Interviewer: The target is 40S ribosomal protein S16 from Lotharella: MNFQTHGREKNSHAISTCTKGRFSLKVNGFSVNQIKPNIIRDKILEPFYILGVDKKIPLKIKIYVKGGGQVSRIYAIRQALSKSLLYYFKKFSDLIYQFQIKYKFLKFDKNLLYNSHKFKEPKKFGGKGARARFQKSYR

The starting binder is: SEAELNETVKRLKRELLELMEEFLEGADLDDSERLYELLTRALEVNNRAIAKAKRGDREAARRLVRQTRRLKRAVRREMRRQQ

Predicted starting complex, target first:
Amino acid sequence: MNFQTHGREKNSHAISTCTKGRFSLKVNGFSVNQIKPNIIRDKILEPFYILGVDKKIPLKIKIYVKGGGQVSRIYAIRQALSKSLLYYFKKFSDLIYQFQIKYKFLKFDKNLLYNSHKFKEPKKFGGKGARARFQKSYR
Amino acid sequence: SEAELNETVKRLKRELLELMEEFLEGADLDDSERLYELLTRALEVNNRAIAKAKRGDREAARRLVRQTRRLKRAVRREMRRQQ
């Protein structure tokens, strides 16, 4: 078993590579337990806390993150991890349990699985000379 | 027929999965616990119908299909109420 997921926040990109094995989680070659301060590590681990599963998932998880600032990297890592967990349970668990996980993630923070509206293009009102006046139909 | 029943339970599963995905992407999840519960229940009942159909218990499978259809109607009614 070998799969990858991708997390993104602003200019930060995280790729999570998962293989079968005794549980481990590494970020840029370092165990998650070496990440300081603890508030940062706990932010990355939110997907595990939300699920309430202990560390017994049989996955070796290696995350590489690059680009962006420190905060956006943390959110990219968290998103890649959330997607890896969801993918794992989609493949190897009851389908209803997979939806329960997705529901819990989205109810906590939609950013765990989806990016913000920041990547939507603004509506283009090509040729409308009403720029000075309104964009009321869509506001 | 057994083939018709098997196609029916597969079609219901596909339809319920599509409704669940639409719900998760579009709904305000703070006020949607009833809709989530109905969808989850419908999927559970339909999974039981699939298992009974695979074992050849057509009477049990048909009863569960009827229950699935009732739950699916409740899902659609709840979706309309929230719009």

Designer: Every structure and binding outcome here is computed, and none is measured.

Interviewer: The first round gives the binder threonine in place of Leu24, tryptophan in place of Tyr36 and methionine in place of Glu44. What happens?

Designer: It scores far below the start, our baseline. Leu24 originally lies against the target's Phe99, Lys102 and Tyr103, Tyr36 against its Tyr103, and Glu44 against its Ile96. The variant cannot be placed reliably. Shorter, more polar threonine may cover the aromatic rings poorly, but any of the replacements could be responsible.

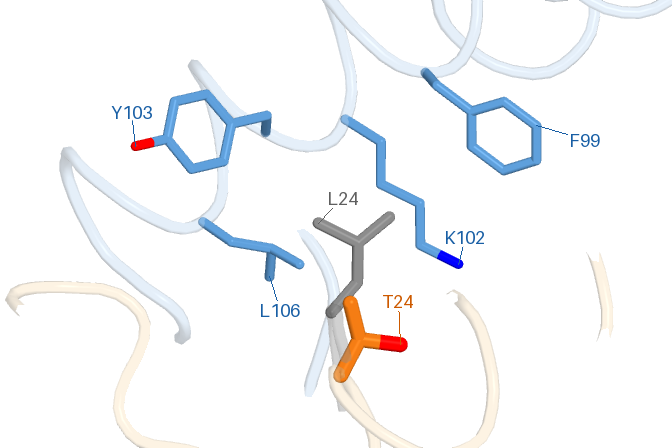
Threonine (orange) in place of Leu24 (gray), overlaid on the earlier pose, with target Phe99, Lys102, Tyr103 and Leu106 (blue). Throughout, dashed lines are the polar contacts of just the one model drawn; the text counts only contacts that most of the models share.

Interviewer: What about aspartate in place of both Glu21 and Leu29?

Designer: That is a much poorer predicted binder, with no dependable pose. In the baseline, Glu21 touches target Phe99 and forms a salt bridge with target Lys102, while Leu29 covers target Tyr103 and Leu106. A charge probably suits that greasy patch badly, though shortening Glu21 may also matter.

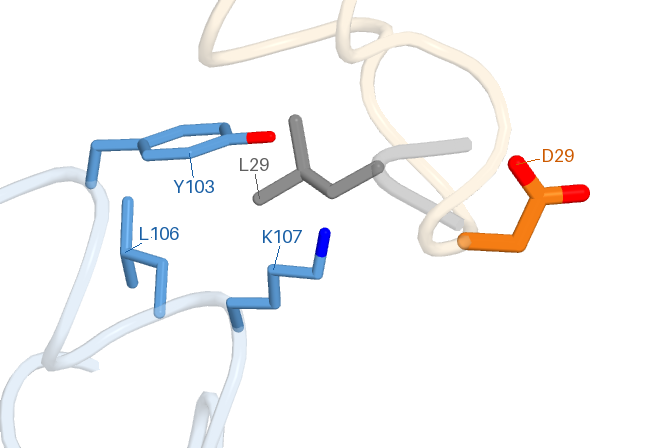
Aspartate in place of Leu29, overlaid on the earlier pose, with target Tyr103, Leu106 and Lys107.

Interviewer: And alanine in place of Phe23?

Designer: Alone, it scores far below the baseline. Phe23, in the first helix, rests against target Tyr103, and with alanine the docking becomes uncertain. A methyl group apparently cannot stand in for the ring.

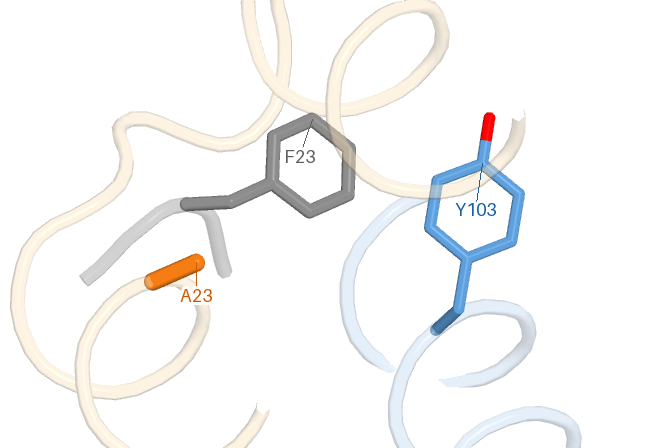
Alanine in place of Phe23, with target Tyr103.

Interviewer: How do glutamine in place of Glu21, alanine in place of Leu29 and aspartate in place of Glu44 fare?

Designer: They make a far poorer predicted binder, whose position is unresolved. Glutamine removes the charge that pairs with target Lys102, alanine offers less to target Tyr103 and Leu106, and aspartate has less reach toward target Ile96. Each could contribute.

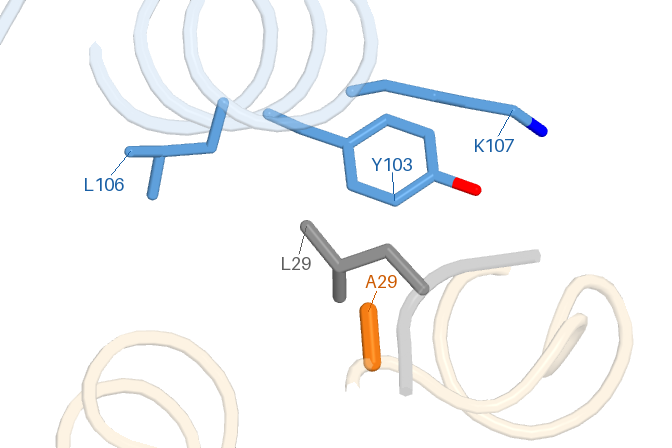
Alanine in place of Leu29, overlaid on the earlier pose, with target Tyr103, Leu106 and Lys107.

Interviewer: What does isoleucine in place of Glu33 do?

Designer: The design scores far below the baseline. Glu33, in the second helix, makes a salt bridge with target Lys107. Isoleucine cannot, which may be why no reliable complex emerges.

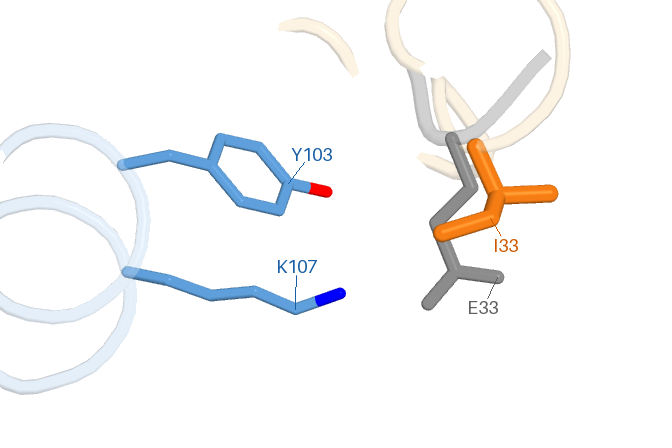
Isoleucine in place of Glu33, overlaid on the earlier pose, with target Tyr103 and Lys107.

Interviewer: And valine in place of Thr40?

Designer: It scores above the baseline and is carried forward. Threonine only grazes target Ile96, whereas valine sits against target Phe99. Exchanging a hydroxyl for a methyl keeps the size and probably suits the nonpolar ring. The binder shifts, its Phe23 and Tyr36 also reach that ring, and its Ser32 gains a hydrogen bond to target Tyr103.

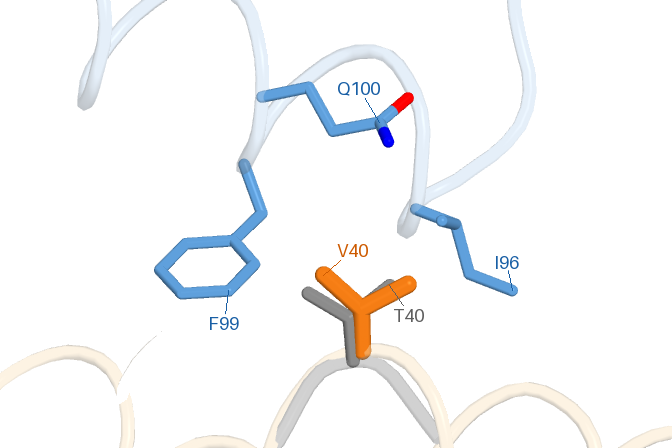
Valine in place of Thr40, the old binder overlaid on the new pose, with target Ile96, Phe99 and Gln100.

Interviewer: What comes of serine in place of Ala27, asparagine in place of Leu29 and methionine in place of Val40?

Designer: A much poorer predicted binder, with no trustworthy placement. Beforehand, Ala27 brushes target Lys110, Val40 meets target Phe99, and Leu29 touches target Leu106 while its backbone hydrogen-bonds to target Lys107. A more polar loop or a longer side chain at position 40 could upset this fit.

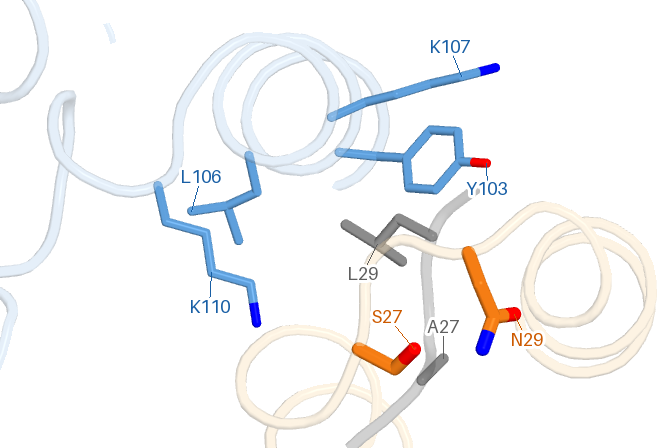
Asparagine in place of Leu29 and serine in place of Ala27, with target Tyr103, Leu106, Lys107 and Lys110.

Interviewer: How about phenylalanine in place of Ala27 and glycine in place of Asp30?

Designer: The pair gives a better predicted binder and becomes the baseline. Their own contacts don't explain it: Phe27 has no consistent partner, and Gly30 skims target Lys107 as aspartate does. The pose moves, bringing binder Leu29 against that lysine and breaking the Ser32 hydrogen bond. Glycine's flexibility may let the loop resettle, but its effect isn't isolated.

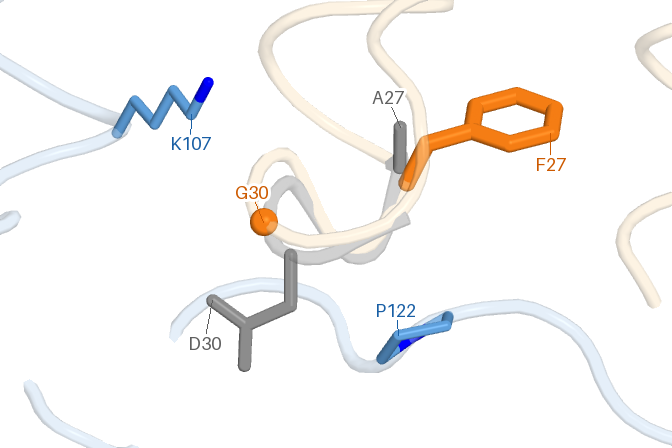
Phenylalanine in place of Ala27 and glycine in place of Asp30, the old binder overlaid on the new pose, with target Lys107 and Pro122.

Interviewer: And phenylalanine in place of Val40, with threonine in place of Gln82?

Designer: This round scores far below the baseline and yields no convincing pose. Gln82, in the third helix, has no regular target contact to lose, so crowding at position 40 beside target Phe99 seems the likelier cause.

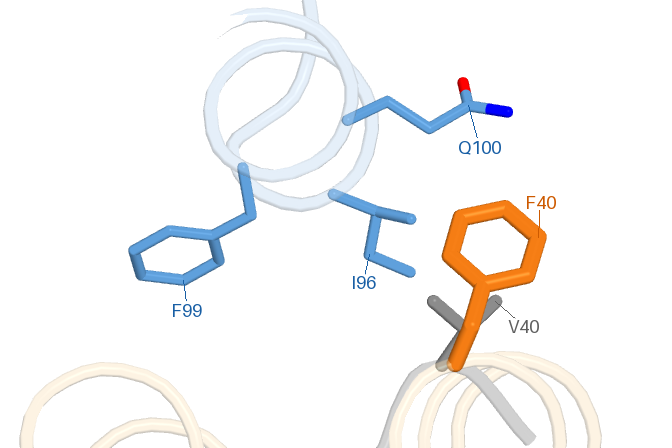
Phenylalanine in place of Val40, with target Ile96, Phe99 and Gln100.

Interviewer: What about arginine in place of Gln83?

Designer: It scores about level with the baseline and isn't kept. The terminal glutamine leans on target Lys124, while arginine finds no lasting partner, so that contact appears dispensable.

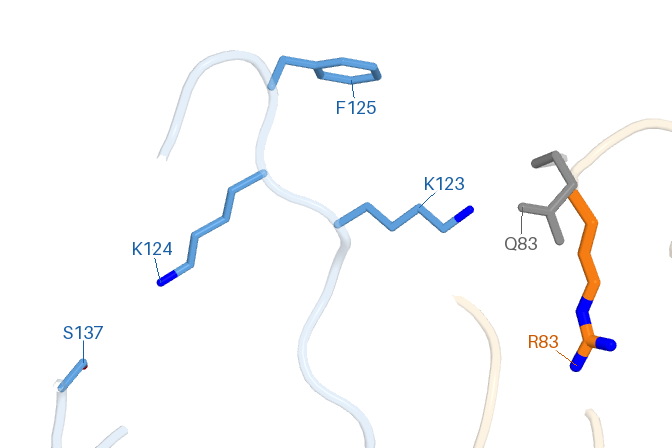
Arginine in place of Gln83, with target Lys123, Lys124, Phe125 and Ser137.

Interviewer: What follows from glutamate in place of Met20 and methionine in place of Val40?

Designer: The result is a far poorer predicted binder. Both original residues press on target Phe99, and the variant has no clear docking position. Charge beside the ring, extra bulk, or both may be at fault.

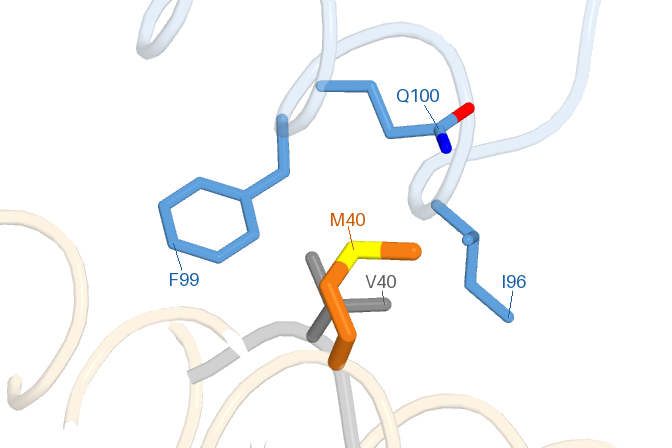
Methionine in place of Val40, with target Ile96, Phe99 and Gln100.

Interviewer: And tyrosine in place of Asp28, with serine in place of Val40?

Designer: Together they score far below the baseline, leaving the pose uncertain. Asp28, in the loop, has no stable target contact. Small, polar serine probably gives up valine's fit against target Phe99, although the tyrosine could also disturb the loop.

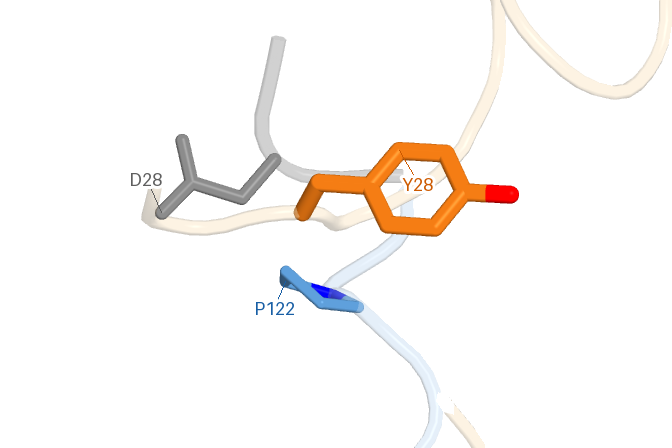
Tyrosine in place of Asp28, overlaid on the earlier pose, with target Pro122.

Interviewer: How does asparagine in place of Leu39 do?

Designer: It is a poorer predicted binder. Leucine reaches target Phe99 from the second helix, and asparagine doesn't. As the binder shifts, its Leu17 meets that ring, but its Phe23 and Tyr36 leave it, and Tyr36 loses a hydrogen bond to target Gln100. Leucine seems to support the whole nonpolar cluster.

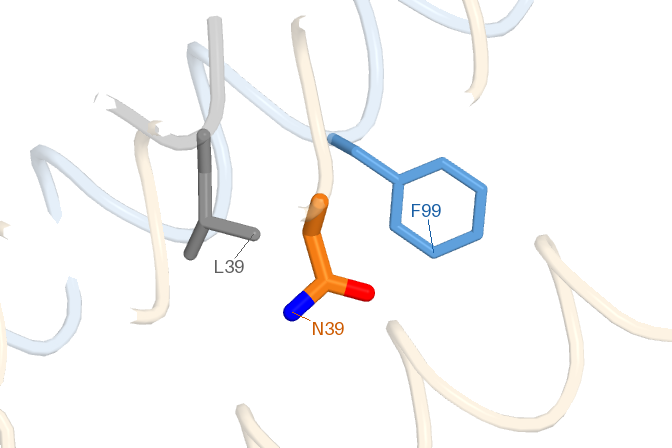
Asparagine in place of Leu39, with target Phe99.

Interviewer: What about valine in place of Glu44 and tyrosine in place of Gln83?

Designer: That scores below the baseline. The pose changes, with valine still against target Ile96 and tyrosine lacking glutamine's contact with target Lys124. Arginine loses that contact without evident cost, so the contacts leave this drop unexplained.

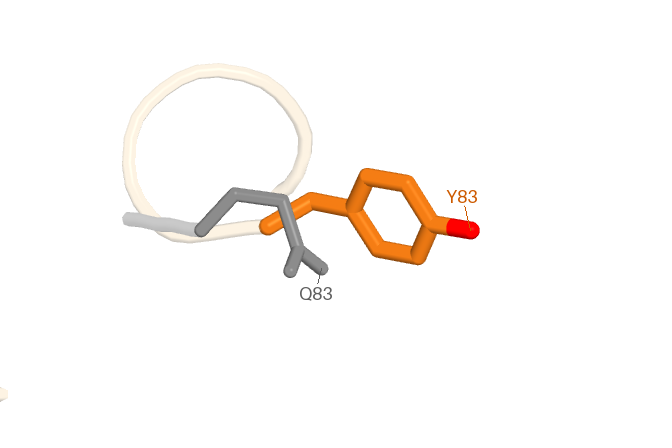
Tyrosine in place of Gln83, the old binder overlaid on the new pose.

Interviewer: And valine in place of Leu17, asparagine in place of Gly26 and arginine in place of Glu44?

Designer: This scores above the baseline, and all three carry forward. In the shifted pose, Val17 only brushes target Leu95, which leucine lies against, and Asn26 loses glycine's faint touch on target Pro122. Arg44 meets target Ile96 as glutamate does, plausibly through its hydrocarbon stem. The contacts don't account for the gain, and no single replacement can take the credit.

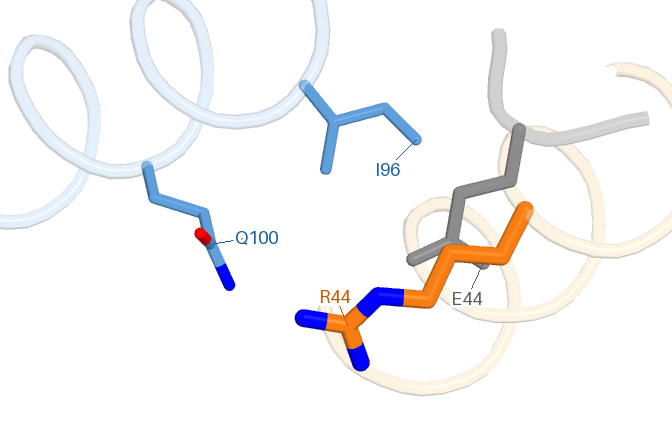
Arginine in place of Glu44, with target Ile96 and Gln100.

Interviewer: What does arginine in place of Glu37 do?

Designer: It scores about the same, so the baseline stands. Neither side chain engages the target consistently, which may be why the charge reversal is tolerated.

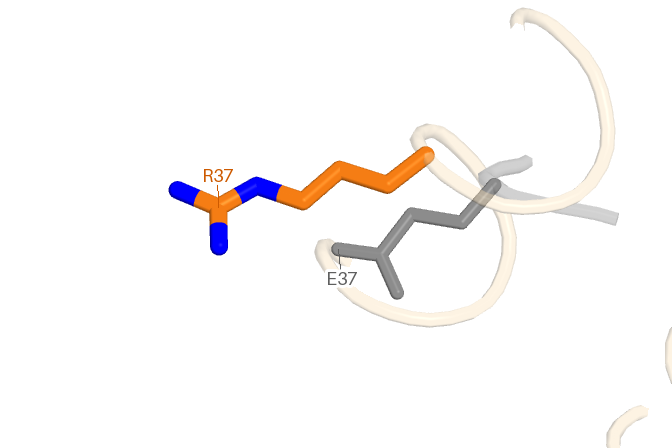
Arginine in place of Glu37.

Interviewer: And lysine in place of Asn47?

Designer: The design is neither a better nor a poorer predicted binder, and Asn47 stays. Asparagine grazes target Ile96, while lysine forms a salt bridge with target Asp94 as the pose adjusts. Competition from water may limit what that bridge adds.

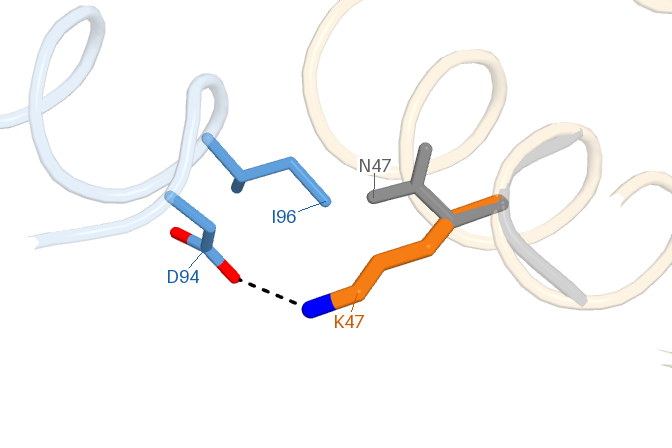
Lysine in place of Asn47, the old binder overlaid on the new pose, with target Asp94 and Ile96.

Interviewer: How about isoleucine in place of Tyr36?

Designer: It scores below the baseline. Tyrosine spans target Phe99, Gln100 and Tyr103 and hydrogen-bonds to Gln100, whereas isoleucine keeps only Tyr103. The binder moves, its Phe23 and Leu24 leave target Phe99, and Leu24 also leaves target Leu106. New contacts from Val17 to target Phe99, and from Glu33 to target Tyr103 and Lys107, apparently don't compensate.

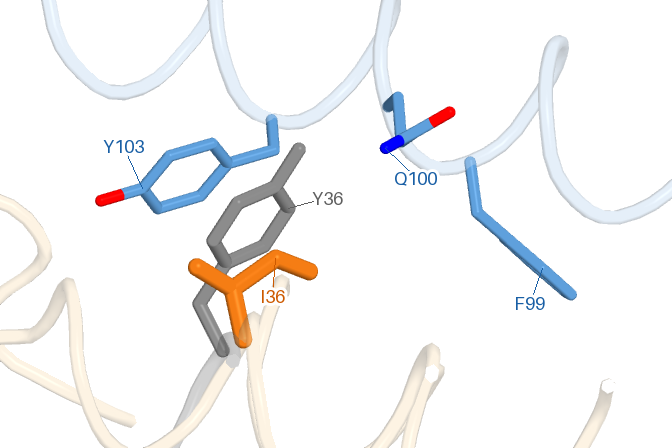
Isoleucine in place of Tyr36, with target Phe99, Gln100 and Tyr103.

Interviewer: And tyrosine in place of Glu21, tryptophan in place of Asn26 and histidine in place of Val40?

Designer: They give a poorer predicted binder. Neither residue at position 21 holds a target contact here, while Trp26 gains one with target Lys123. Position 40 trades target Phe99 for Ile96, and in the altered pose Tyr36 loses its hydrogen bond to target Gln100. Larger, more polar histidine is a plausible cause, though not an isolated one.

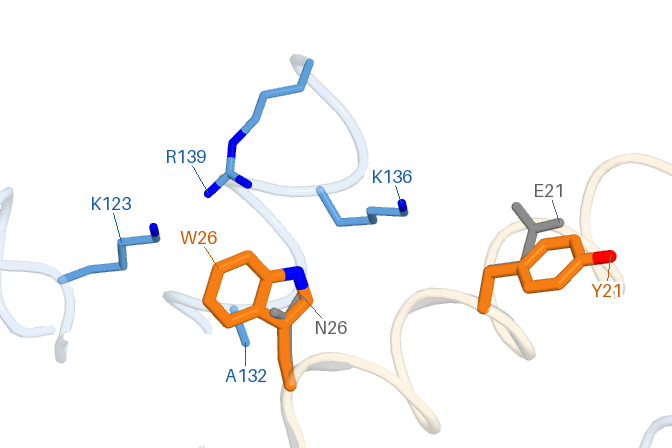
Tryptophan in place of Asn26 and tyrosine in place of Glu21, the old binder overlaid on the new pose, with target Lys123, Ala132, Lys136 and Arg139.

Interviewer: Which design comes out best overall?

Designer: The one carrying Val17, Asn26, Phe27, Gly30, Val40 and Arg44. It scores far above the start and has a confidently predicted interface. Its sequence is: SEAELNETVKRLKRELVELMEEFLENFDLGDSERLYELLVRALRVNNRAIAKAKRGDREAARRLVRQTRRLKRAVRREMRRQQ

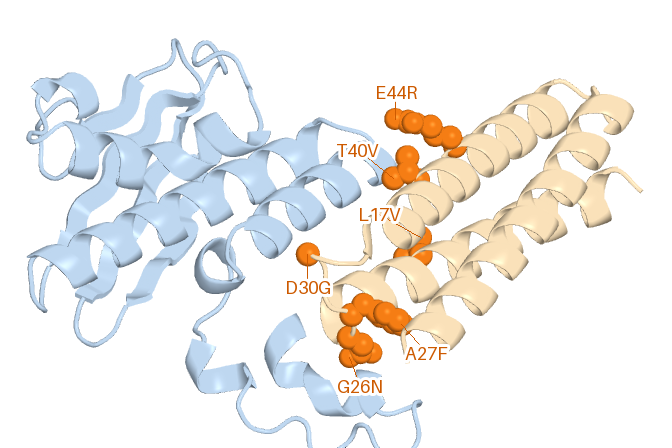
The final complex, with the target pale blue, the binder pale orange and side chains that differ from the start as orange spheres.

Interviewer: So what does this target want from a binder?

Designer: The predictions favor nonpolar cover for the target's helical face of Ile96, Phe99, Tyr103 and Leu106. Phe99 is the hub, met by the binder's Met20, Phe23, Leu24, Tyr36, Leu39, Val40 and Leu43. Single replacements support a large ring at binder position 23, tyrosine at 36 with its hydrogen bond to target Gln100, leucine at 39 and compact, nonpolar valine at 40. Combined replacements suggest, less firmly, methionine at 20, leucines at 24 and 29, and a long side chain such as arginine at 44.

They disfavor charged or polar replacements within the nonpolar cluster, and every design with something larger or smaller in place of Val40 scores below its baseline, though always alongside other changes. They also favor glutamate over isoleucine at 33, even though its salt bridge is absent from the final interface. An extra salt bridge at the edge brings no clear predicted gain.